Target, D-aminoacyl-tRNA deacylase from Alteromonas mediterranea (possibly one domain of it): MIGLIQRVSEANVTVAGEVIGEIGKGMLVLLGVEKEDGDAEIEKLANKLCRYRMFSDEDGKMNLNIEQVGGEILVVSQFTLVADTQKGNRPGFSRGATPEHGEAIYKKFVHALRAKGMAVSTGEFGADMQVGLVNDGPVTFHFNV

Starting antibody, heavy and light variable domains, each numbered sequentially: VH: QVQLVQSGAEVKKPGSSVKVSCKASGGSIDYYAVSWVRQAPGQGLEWMGWIDLFEGAPNYAQKFQGRVIITADESSNTAYMELNSLKSEDTAVYYCAKGLSRYLAKGGRLYIQYLSIWGQGTMVTVSS VL: DIVLTQTPLSLPVSLGDQASISCRSSQSLDHSNGRRYLHWYLQKPGQSPKLLIYKASKRSSGVPDRFSGSGSGTDFTLKISRVEAEDLGVYFCSQNLLGTPFTFGAGTKLELK

Co-folded model of the target and the binder:
Amino acid sequence: MIGLIQRVSEANVTVAGEVIGEIGKGMLVLLGVEKEDGDAEIEKLANKLCRYRMFSDEDGKMNLNIEQVGGEILVVSQFTLVADTQKGNRPGFSRGATPEHGEAIYKKFVHALRAKGMAVSTGEFGADMQVGLVNDGPVTFHFNV
Amino acid sequence: QVQLVQSGAEVKKPGSSVKVSCKASGGSIDYYAVSWVRQAPGQGLEWMGWIDLFEGAPNYAQKFQGRVIITADESSNTAYMELNSLKSEDTAVYYCAKGLSRYLAKGGRLYIQYLSIWGQGTMVTVSS
Amino acid sequence: DIVLTQTPLSLPVSLGDQASISCRSSQSLDHSNGRRYLHWYLQKPGQSPKLLIYKASKRSSGVPDRFSGSGSGTDFTLKISRVEAEDLGVYFCSQNLLGTPFTFGAGTKLELK
Repeated sequence: MIGLIQRVSEANVTVAGEVIGEIGKGMLVLLGVEKEDGDAEIEKLANKLCRYRMFSDEDGKMNLNIEQVGGEILVVSQFTLVADTQKGNRPGFSRGATPEHGEAIYKKFVHALRAKGMAVSTGEFGADMQVGLVNDGPVTFHFNV
Repeated sequence: QVQLVQSGAEVKKPGSSVKVSCKASGGSIDYYAVSWVRQAPGQGLEWMGWIDLFEGAPNYAQKFQGRVIITADESSNTAYMELNSLKSEDTAVYYCAKGLSRYLAKGGRLYIQYLSIWGQGTMVTVSS
Repeated sequence: DIVLTQTPLSLPVSLGDQASISCRSSQSLDHSNGRRYLHWYLQKPGQSPKLLIYKASKRSSGVPDRFSGSGSGTDFTLKISRVEAEDLGVYFCSQNLLGTPFTFGAGTKLELK
């Protein structure tokens, strides 16, 4: 399970000219679901995101997690994160989940974050999405669990 | 591109029930909340409740608790509002409206921020 | 419940006039996250309500820039810099600071003199 995480001052998802998900200060999560992903990967990534110290304290040091700053999470499905980019100029997606499994894991992941008390907005799985953000930093992390 | 199309006007007797449908197109109902809002003739807007299929549970305005049932059917991409024990003061246009769901970090309750897309409305007339 | 009081209830105008509509809340709509949970809707005659302004000052998609929202705390204002015929109808303010219940102002009817 792959999470590409950006610290944001704001982020949103637009589908067909309508904003369908939005947050203020927090993190944008681009989620890549792999074939073998299940409850273990969901819990590991959700725990990691809630605890990861990526927000600045009063002294400007990244000592605070998202809960400590009252941050919001926007979770967007991103199938292309599972791409094998090592060879050639055509992406390979053999590690990617089926659409059905990918959506099931995406929904479970959002529920897992919400169960931890996080304010979570979503995109729409499989839609043609326009993702807007202001990366606050910049700060970007790649997690592979 | 989401559009909300509601069922047609209804005339009901006092004490009966009405069930209004709200069919979504251009997007899956799983990814947003549907609110129900009514407007009596010449009056303002009154929020009745909402449902979010992603989180699975409806939320009702206290005034309508026990009389309103809000449901949704993922397979038909349709939300429903049923109002029981109808009275003449329930004569109104009933709207469904799409909103954004958000979970607050403390308190644990989902909120709809604002109502971005509205259905065309369904006139329900309650007369004896 | 949070009560919203709109003034005026009726606002007669000529086309091209500037218009100003007030919404007063029974308690502050400023949230600790820095957001203001006050929204504006327009209901044209015979139509459904339409979102104009959200979070006090943000214009919804397709809303002309002659519409502006302002205010904080308990006092909010919607302004129309030059009224056009398509702007006629009833304007509602709305709040959802505590999530539920949603409450609405009684409406302001913008109509020709």

Everything below, structures and outcomes alike, was computed by a structure prediction model, and none of it has been checked by experiment.

## Trial 1: heavy Pro58

The first variant carried one mutation, heavy proline 58 to threonine, in CDR-H2. Predicted binding was stronger than for the starting design, so Thr58 was carried forward into the parent, the best design so far.

Neither side chain had a steady contact with the target. The changes appeared elsewhere: heavy Ser116 now packed against target Glu18, and light Ser61 hydrogen-bonded to the backbone of target Gly17. How a residue away from the interface would bring these about is not clear from the contacts, though with a single mutation the effect belongs to position 58.

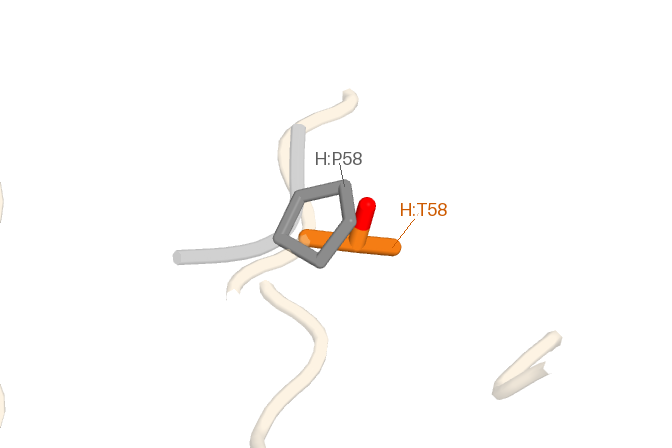
Heavy proline 58 to threonine, with the old side chain in gray and the new one in orange; no target residue, which would be blue, is close enough to be drawn. These views use one predicted model apiece and draw its polar contacts as dashes; some don't hold up in repeat predictions, and the text doesn't count them.

## Trial 2: heavy Leu100, Ala105 and Tyr114

Three CDR-H3 mutations came together: heavy leucine 100 to histidine, alanine 105 to proline and tyrosine 114 to arginine. The calculation favored the variant, and all three became part of the parent.

Leu100 had only packed on target Ile20. His100 kept that contact and added hydrogen bonds to Glu18 and to the backbone of Val19. Tyr114 had made slight contact with Val19, whereas Arg114 hydrogen-bonded to that residue's backbone and formed a salt bridge with Glu22. Pro105 stayed against Gly117 and Met118 and reached Ala119 as well. Polar and positive side chains probably suit this acidic strand better than the originals did, but the three contributions cannot be separated.

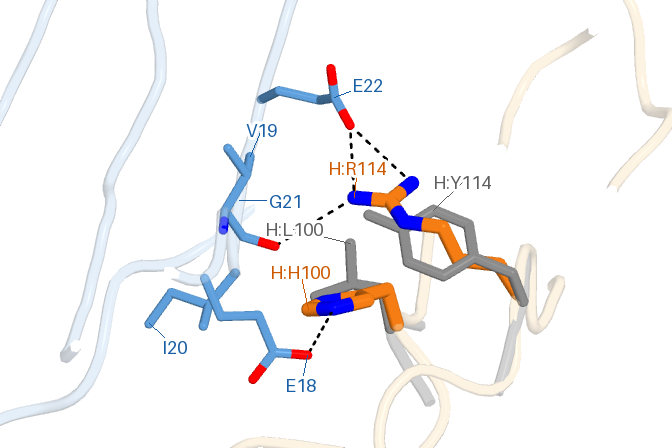
Heavy leucine 100 to histidine and tyrosine 114 to arginine, beside target Glu18, Val19, Ile20 and Glu22.

## Trial 3: heavy Asp30 and Ile117

This variant paired heavy aspartate 30 to tyrosine, in CDR-H1, with isoleucine 117 to valine, in CDR-H3. Predicted binding was weaker, and the parent was kept.

Asp30 had formed a salt bridge with target Lys107, although it also sat near the like-charged Glu103. Tyr30 still packed on Lys107 but could not replace the charge pairing, which is a likely reason for the result. Residue 117 touched Glu18 only lightly before and after. His100 also lost its packing on Glu18, so the aspartate's share of the loss remains uncertain.

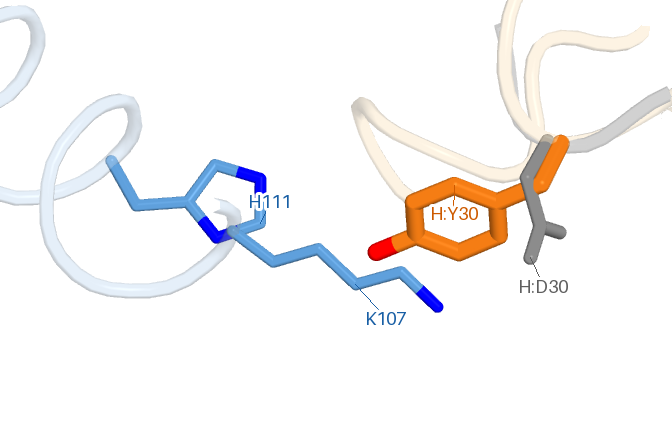
Heavy aspartate 30 to tyrosine, with target Lys107 and His111.

## Trial 4: heavy Arg102 and Arg109, light Ser32

Here heavy arginine 102 became glutamate and arginine 109 became lysine, both in CDR-H3, while light serine 32 became proline in CDR-L1. Predicted binding was stronger, and the three mutations were carried forward.

The contacts do not explain this. Arg102 had formed a salt bridge with target Glu72, and Glu102 instead lay near Glu22, a like charge. The other two positions had no steady target contact in either version. Elsewhere, heavy Glu55 gained a hydrogen bond to His111, while heavy Glu74 lost its salt bridge with Lys107. The variant shows that the Arg102 salt bridge was dispensable in this combination, not that glutamate is good in itself.

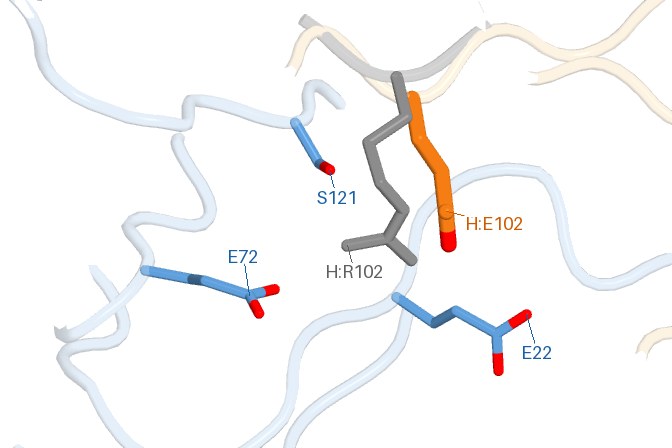
Heavy arginine 102 to glutamate, with target Glu22, Glu72 and Ser121.

## Trial 5: heavy Tyr31 and Phe54, light Arg35

Three contact residues were changed to aliphatic ones: heavy tyrosine 31 to valine in CDR-H1, heavy phenylalanine 54 to leucine in CDR-H2, and light arginine 35 to leucine in CDR-L1. The calculation strongly disfavored the variant, and the parent stood.

In the parent, Tyr31 hydrogen-bonded to target Glu103 and packed among Tyr106, Lys107, Glu124 and Phe125. Phe54 packed on Lys107, Val110 and His111, and Arg35 formed a salt bridge with Glu72. The model could not place the variant on the target with confidence, so there are no new contacts to compare. Losing two aromatic rings and a charge at once plausibly accounts for that, without showing which loss mattered most.

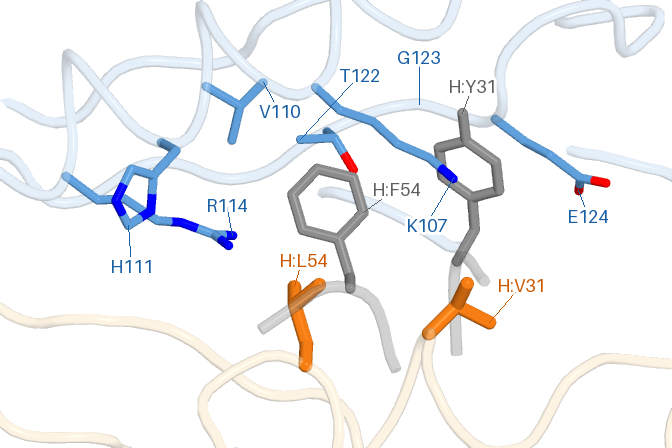
Heavy tyrosine 31 to valine and phenylalanine 54 to leucine, with target Lys107, Val110, His111 and Glu124 among the residues drawn.

## Trial 6: heavy Tyr31 and Tyr103

Two tyrosines were replaced by charged residues: heavy tyrosine 31 to arginine in CDR-H1 and tyrosine 103 to aspartate in CDR-H3. Predicted binding was far weaker, and neither mutation was kept.

Tyr31 held the contacts described in the previous trial, and Tyr103 packed on target Arg114. Once more the variant had no reliable predicted placement. Opposite charges were available nearby, Glu103 for the arginine and Arg114 for the aspartate, yet they did not rescue it. The lost aromatic packing may be why, though the two positions were not tested apart.

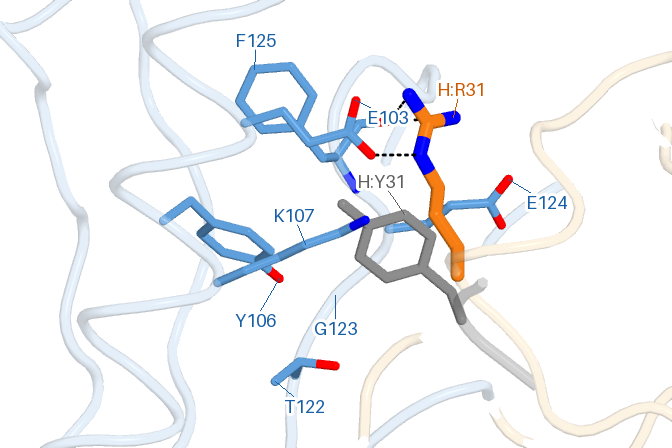
Heavy tyrosine 31 to arginine, with target Glu103, Tyr106, Lys107, Glu124 and Phe125 among the residues drawn.

## Trial 7: heavy Tyr31 and Pro105

Heavy tyrosine 31 to asparagine was combined with proline 105 to isoleucine in CDR-H3. This variant too was strongly disfavored by the calculation, leaving the parent unchanged.

This time the predicted contacts could be read. Asn31 packed only on target Glu124, losing the hydrogen bond to Glu103 and the rest of the tyrosine's packing. Ile105 had no steady contact, where Pro105 had packed on Gly117, Met118 and Ala119. The backbone hydrogen bond from heavy Ser28 to Glu124 also disappeared. A small polar side chain probably cannot cover the surface that tyrosine covers, but position 105 may have contributed.

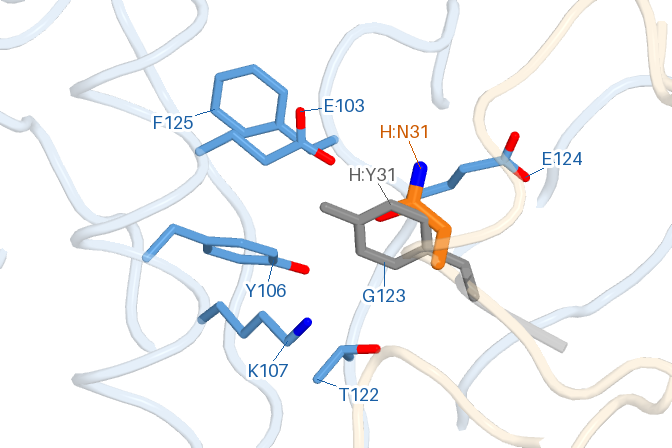
Heavy tyrosine 31 to asparagine, with target Glu103, Tyr106, Lys107, Glu124 and Phe125 among the residues drawn.

## Trial 8: heavy Tyr32 and Pro105

In this variant heavy tyrosine 32 became phenylalanine, in CDR-H1, and proline 105 became glycine. Predicted binding was stronger, and both mutations joined the parent.

Residue 32 had no steady target contact before or after. Gly105, with no side chain to pack, made only light contact with target Gly117, Met118 and Ala119. The contacts therefore give no reason for the improvement, but they do show that close packing at position 105 was not required.

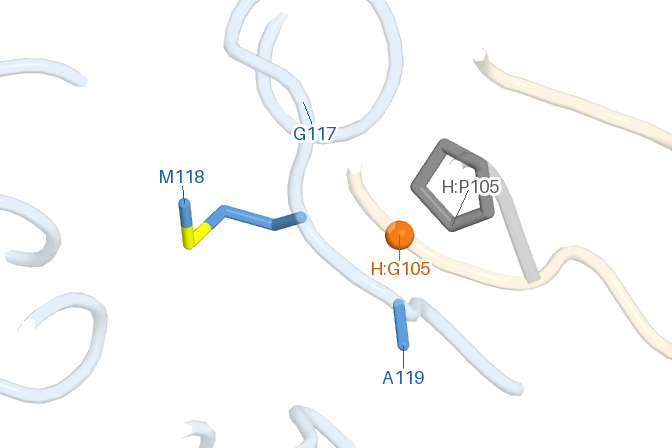
Heavy proline 105 to glycine, with target Gly117, Met118 and Ala119.

## Trial 9: heavy Phe54, Lys106 and Arg114

The mutations were heavy phenylalanine 54 to isoleucine, lysine 106 to arginine and arginine 114 to leucine. Predicted binding fell far below the parent's, and none was retained.

Ile54 packed only on target Val110, losing Lys107, His111 and the backbone hydrogen bond to His111. Leu114 had no steady contact, whereas Arg114 had hydrogen-bonded to the backbone of Val19. Residue 106 touched Glu67 and Gly117 lightly in both versions. The likely causes are the lost ring at 54 and the lost polar group at 114, in unknown proportion.

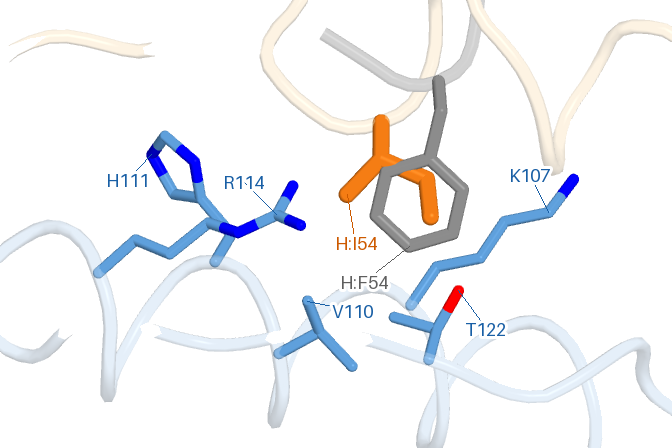
Heavy phenylalanine 54 to isoleucine, with target Lys107, Val110, His111, Arg114 and Thr122.

## Trial 10: heavy Tyr103, light Asn33 and Tyr54

Heavy tyrosine 103 to methionine came with two light-chain mutations, asparagine 33 to tyrosine in CDR-L1 and tyrosine 54 to serine in the framework. The variant was disfavored by the calculation, and the parent remained.

Met103 still packed on target Arg114, so that contact alone does not account for the result. Light Asn33 had lightly touched Glu72, and light Tyr54 had lightly touched Val19 and Glu22; their replacements made no steady contact. Heavy Glu55 also lost its hydrogen bond to His111. Several small losses may have added up.

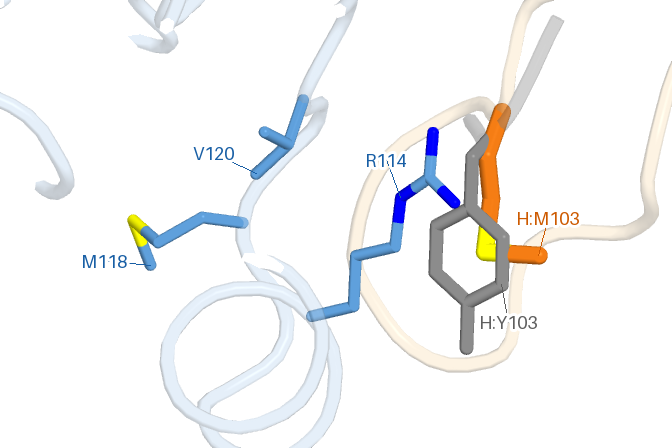
Heavy tyrosine 103 to methionine, with target Arg114, Met118 and Val120.

## Trial 11: heavy Phe54, His100 and Gly105

This variant combined heavy phenylalanine 54 to tyrosine, histidine 100 to alanine and glycine 105 to phenylalanine. Predicted binding was far weaker, so the parent was unchanged.

The model gave no dependable placement. Tyr54 kept an aromatic ring, but Ala100 could not make the side-chain hydrogen bonds that His100 had made to target Glu18 and the Val19 backbone. Phe105 also put a bulky group where glycine had been favored. Any of the three could be responsible, so this is not clear evidence against tyrosine at 54.

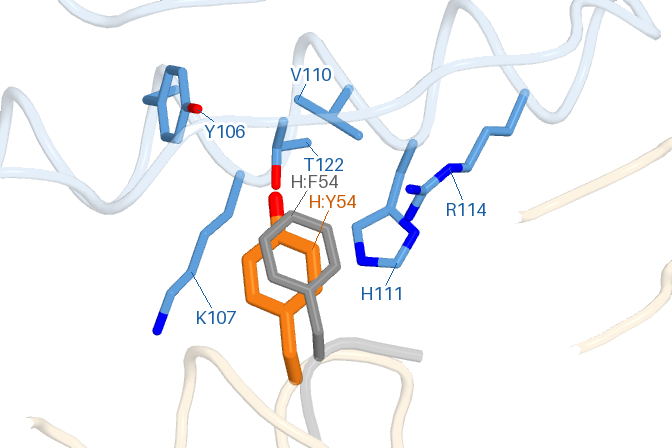
Heavy phenylalanine 54 to tyrosine, with target Tyr106, Lys107, Val110, His111 and Arg114 among the residues drawn.

## Trial 12: heavy Gly27 and Phe54

Heavy glycine 27 to proline, in CDR-H1, was paired with phenylalanine 54 to leucine. Predicted binding was weaker, and the parent was kept.

Leu54 held the backbone hydrogen bond to target His111 and packed on Lys107, but lost its packing on Val110 and His111. Pro27 packed on Glu124, which glycine had only grazed, while the neighboring Ser28 lost its backbone hydrogen bond to that same residue. The smaller, non-aromatic side chain at 54 is a probable contributor, though the proline may be another.

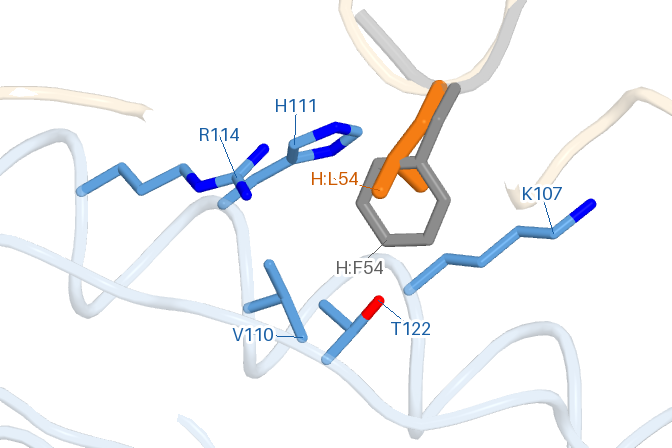
Heavy phenylalanine 54 to leucine, with target Lys107, Val110, His111, Arg114 and Thr122.

## Trial 13: heavy Tyr103 and Leu104, light Arg35

The mutations were heavy tyrosine 103 to alanine, heavy leucine 104 to isoleucine and light arginine 35 to alanine. The calculation disfavored this variant, and nothing was carried forward.

Ala103 made only faint contact with target Arg114 and its surroundings, and Ala35 lost the salt bridge with Glu72. Residue 104 touched Ala119 lightly in both versions. Hydrogen bonds from heavy Ser28 and Glu55 were lost as well. Removing a large aromatic side chain and a positive charge fits the weaker prediction, but their shares are unknown.

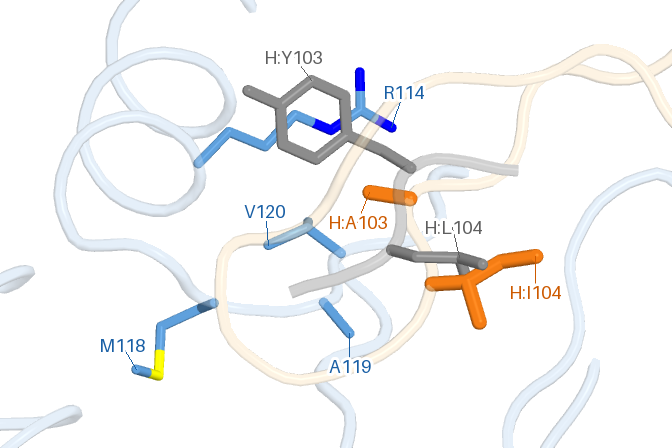
Heavy tyrosine 103 to alanine and leucine 104 to isoleucine, with target Arg114, Met118, Ala119 and Val120.

## Trial 14: heavy Gly27

A single mutation was made, heavy glycine 27 to threonine. Predicted binding was essentially unchanged, and the parent kept its glycine.

Thr27 formed a hydrogen bond to target Glu124, which Gly27 had only grazed. The added contact brought no predicted gain, perhaps because Ser28 and Tyr31 already engaged that glutamate.

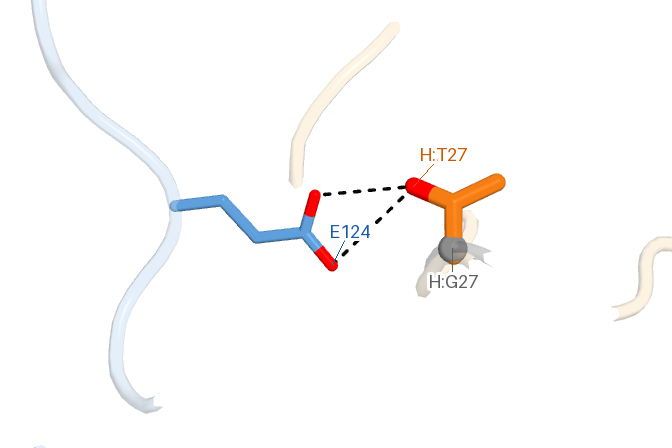
Heavy glycine 27 to threonine, with target Glu124.

## The final design

The best design was the parent from trial 8, with heavy Phe32, Thr58, His100, Glu102, Gly105, Lys109 and Arg114, and light Pro32. Its predicted binding was much stronger than the starting design's.

Final design, heavy and light variable domains: VH: QVQLVQSGAEVKKPGSSVKVSCKASGGSIDYFAVSWVRQAPGQGLEWMGWIDLFEGATNYAQKFQGRVIITADESSNTAYMELNSLKSEDTAVYYCAKGHSEYLGKGGKLYIQRLSIWGQGTMVTVSS VL: DIVLTQTPLSLPVSLGDQASISCRSSQSLDHPNGRRYLHWYLQKPGQSPKLLIYKASKRSSGVPDRFSGSGSGTDFTLKISRVEAEDLGVYFCSQNLLGTPFTFGAGTKLELK

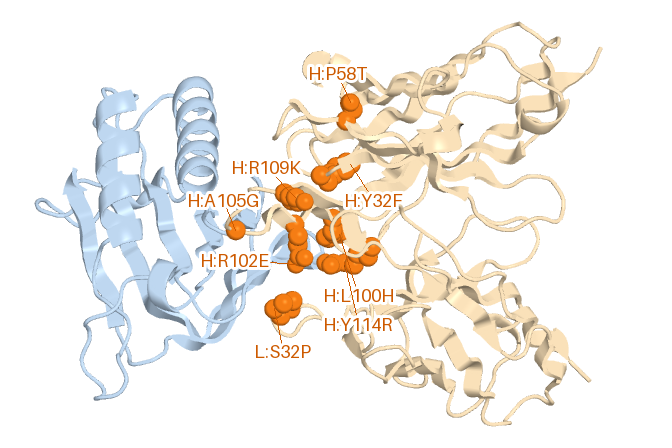
The whole final complex, with the target in pale blue, the binder in pale orange and the side chains that differ from the start as orange spheres.

## What this target wants from a binder

The predictions favor large aromatic side chains on the heavy chain against the target's helical face. Tyr31 reaches Glu103, Tyr106, Glu124 and Phe125; valine, arginine and asparagine there all came with much weaker predictions. Phe54 covers Lys107, Val110 and His111, and leucine and isoleucine fared worse, while tyrosine was never tested alone. Tyr103 packs on Arg114, and every replacement tried was disfavored. All these variants carried other mutations, so the pattern is suggestive rather than proven.

Charge should complement the target. Acidic Asp30 and Glu55 suit Lys107 and Arg114. Along the acidic strand, His100 and Arg114 of the heavy chain and Arg35 of the light chain offer polar or positive groups, and variants that removed them were disfavored. Yet heavy Glu102 shows that not every salt bridge is needed.

At heavy 105, glycine is a sound choice, and bulky isoleucine or phenylalanine is best avoided, with the caution that both were tried alongside changes at key positions. Heavy Thr58 is favored without touching the target, and a new contact, as at heavy 27, does not guarantee a gain.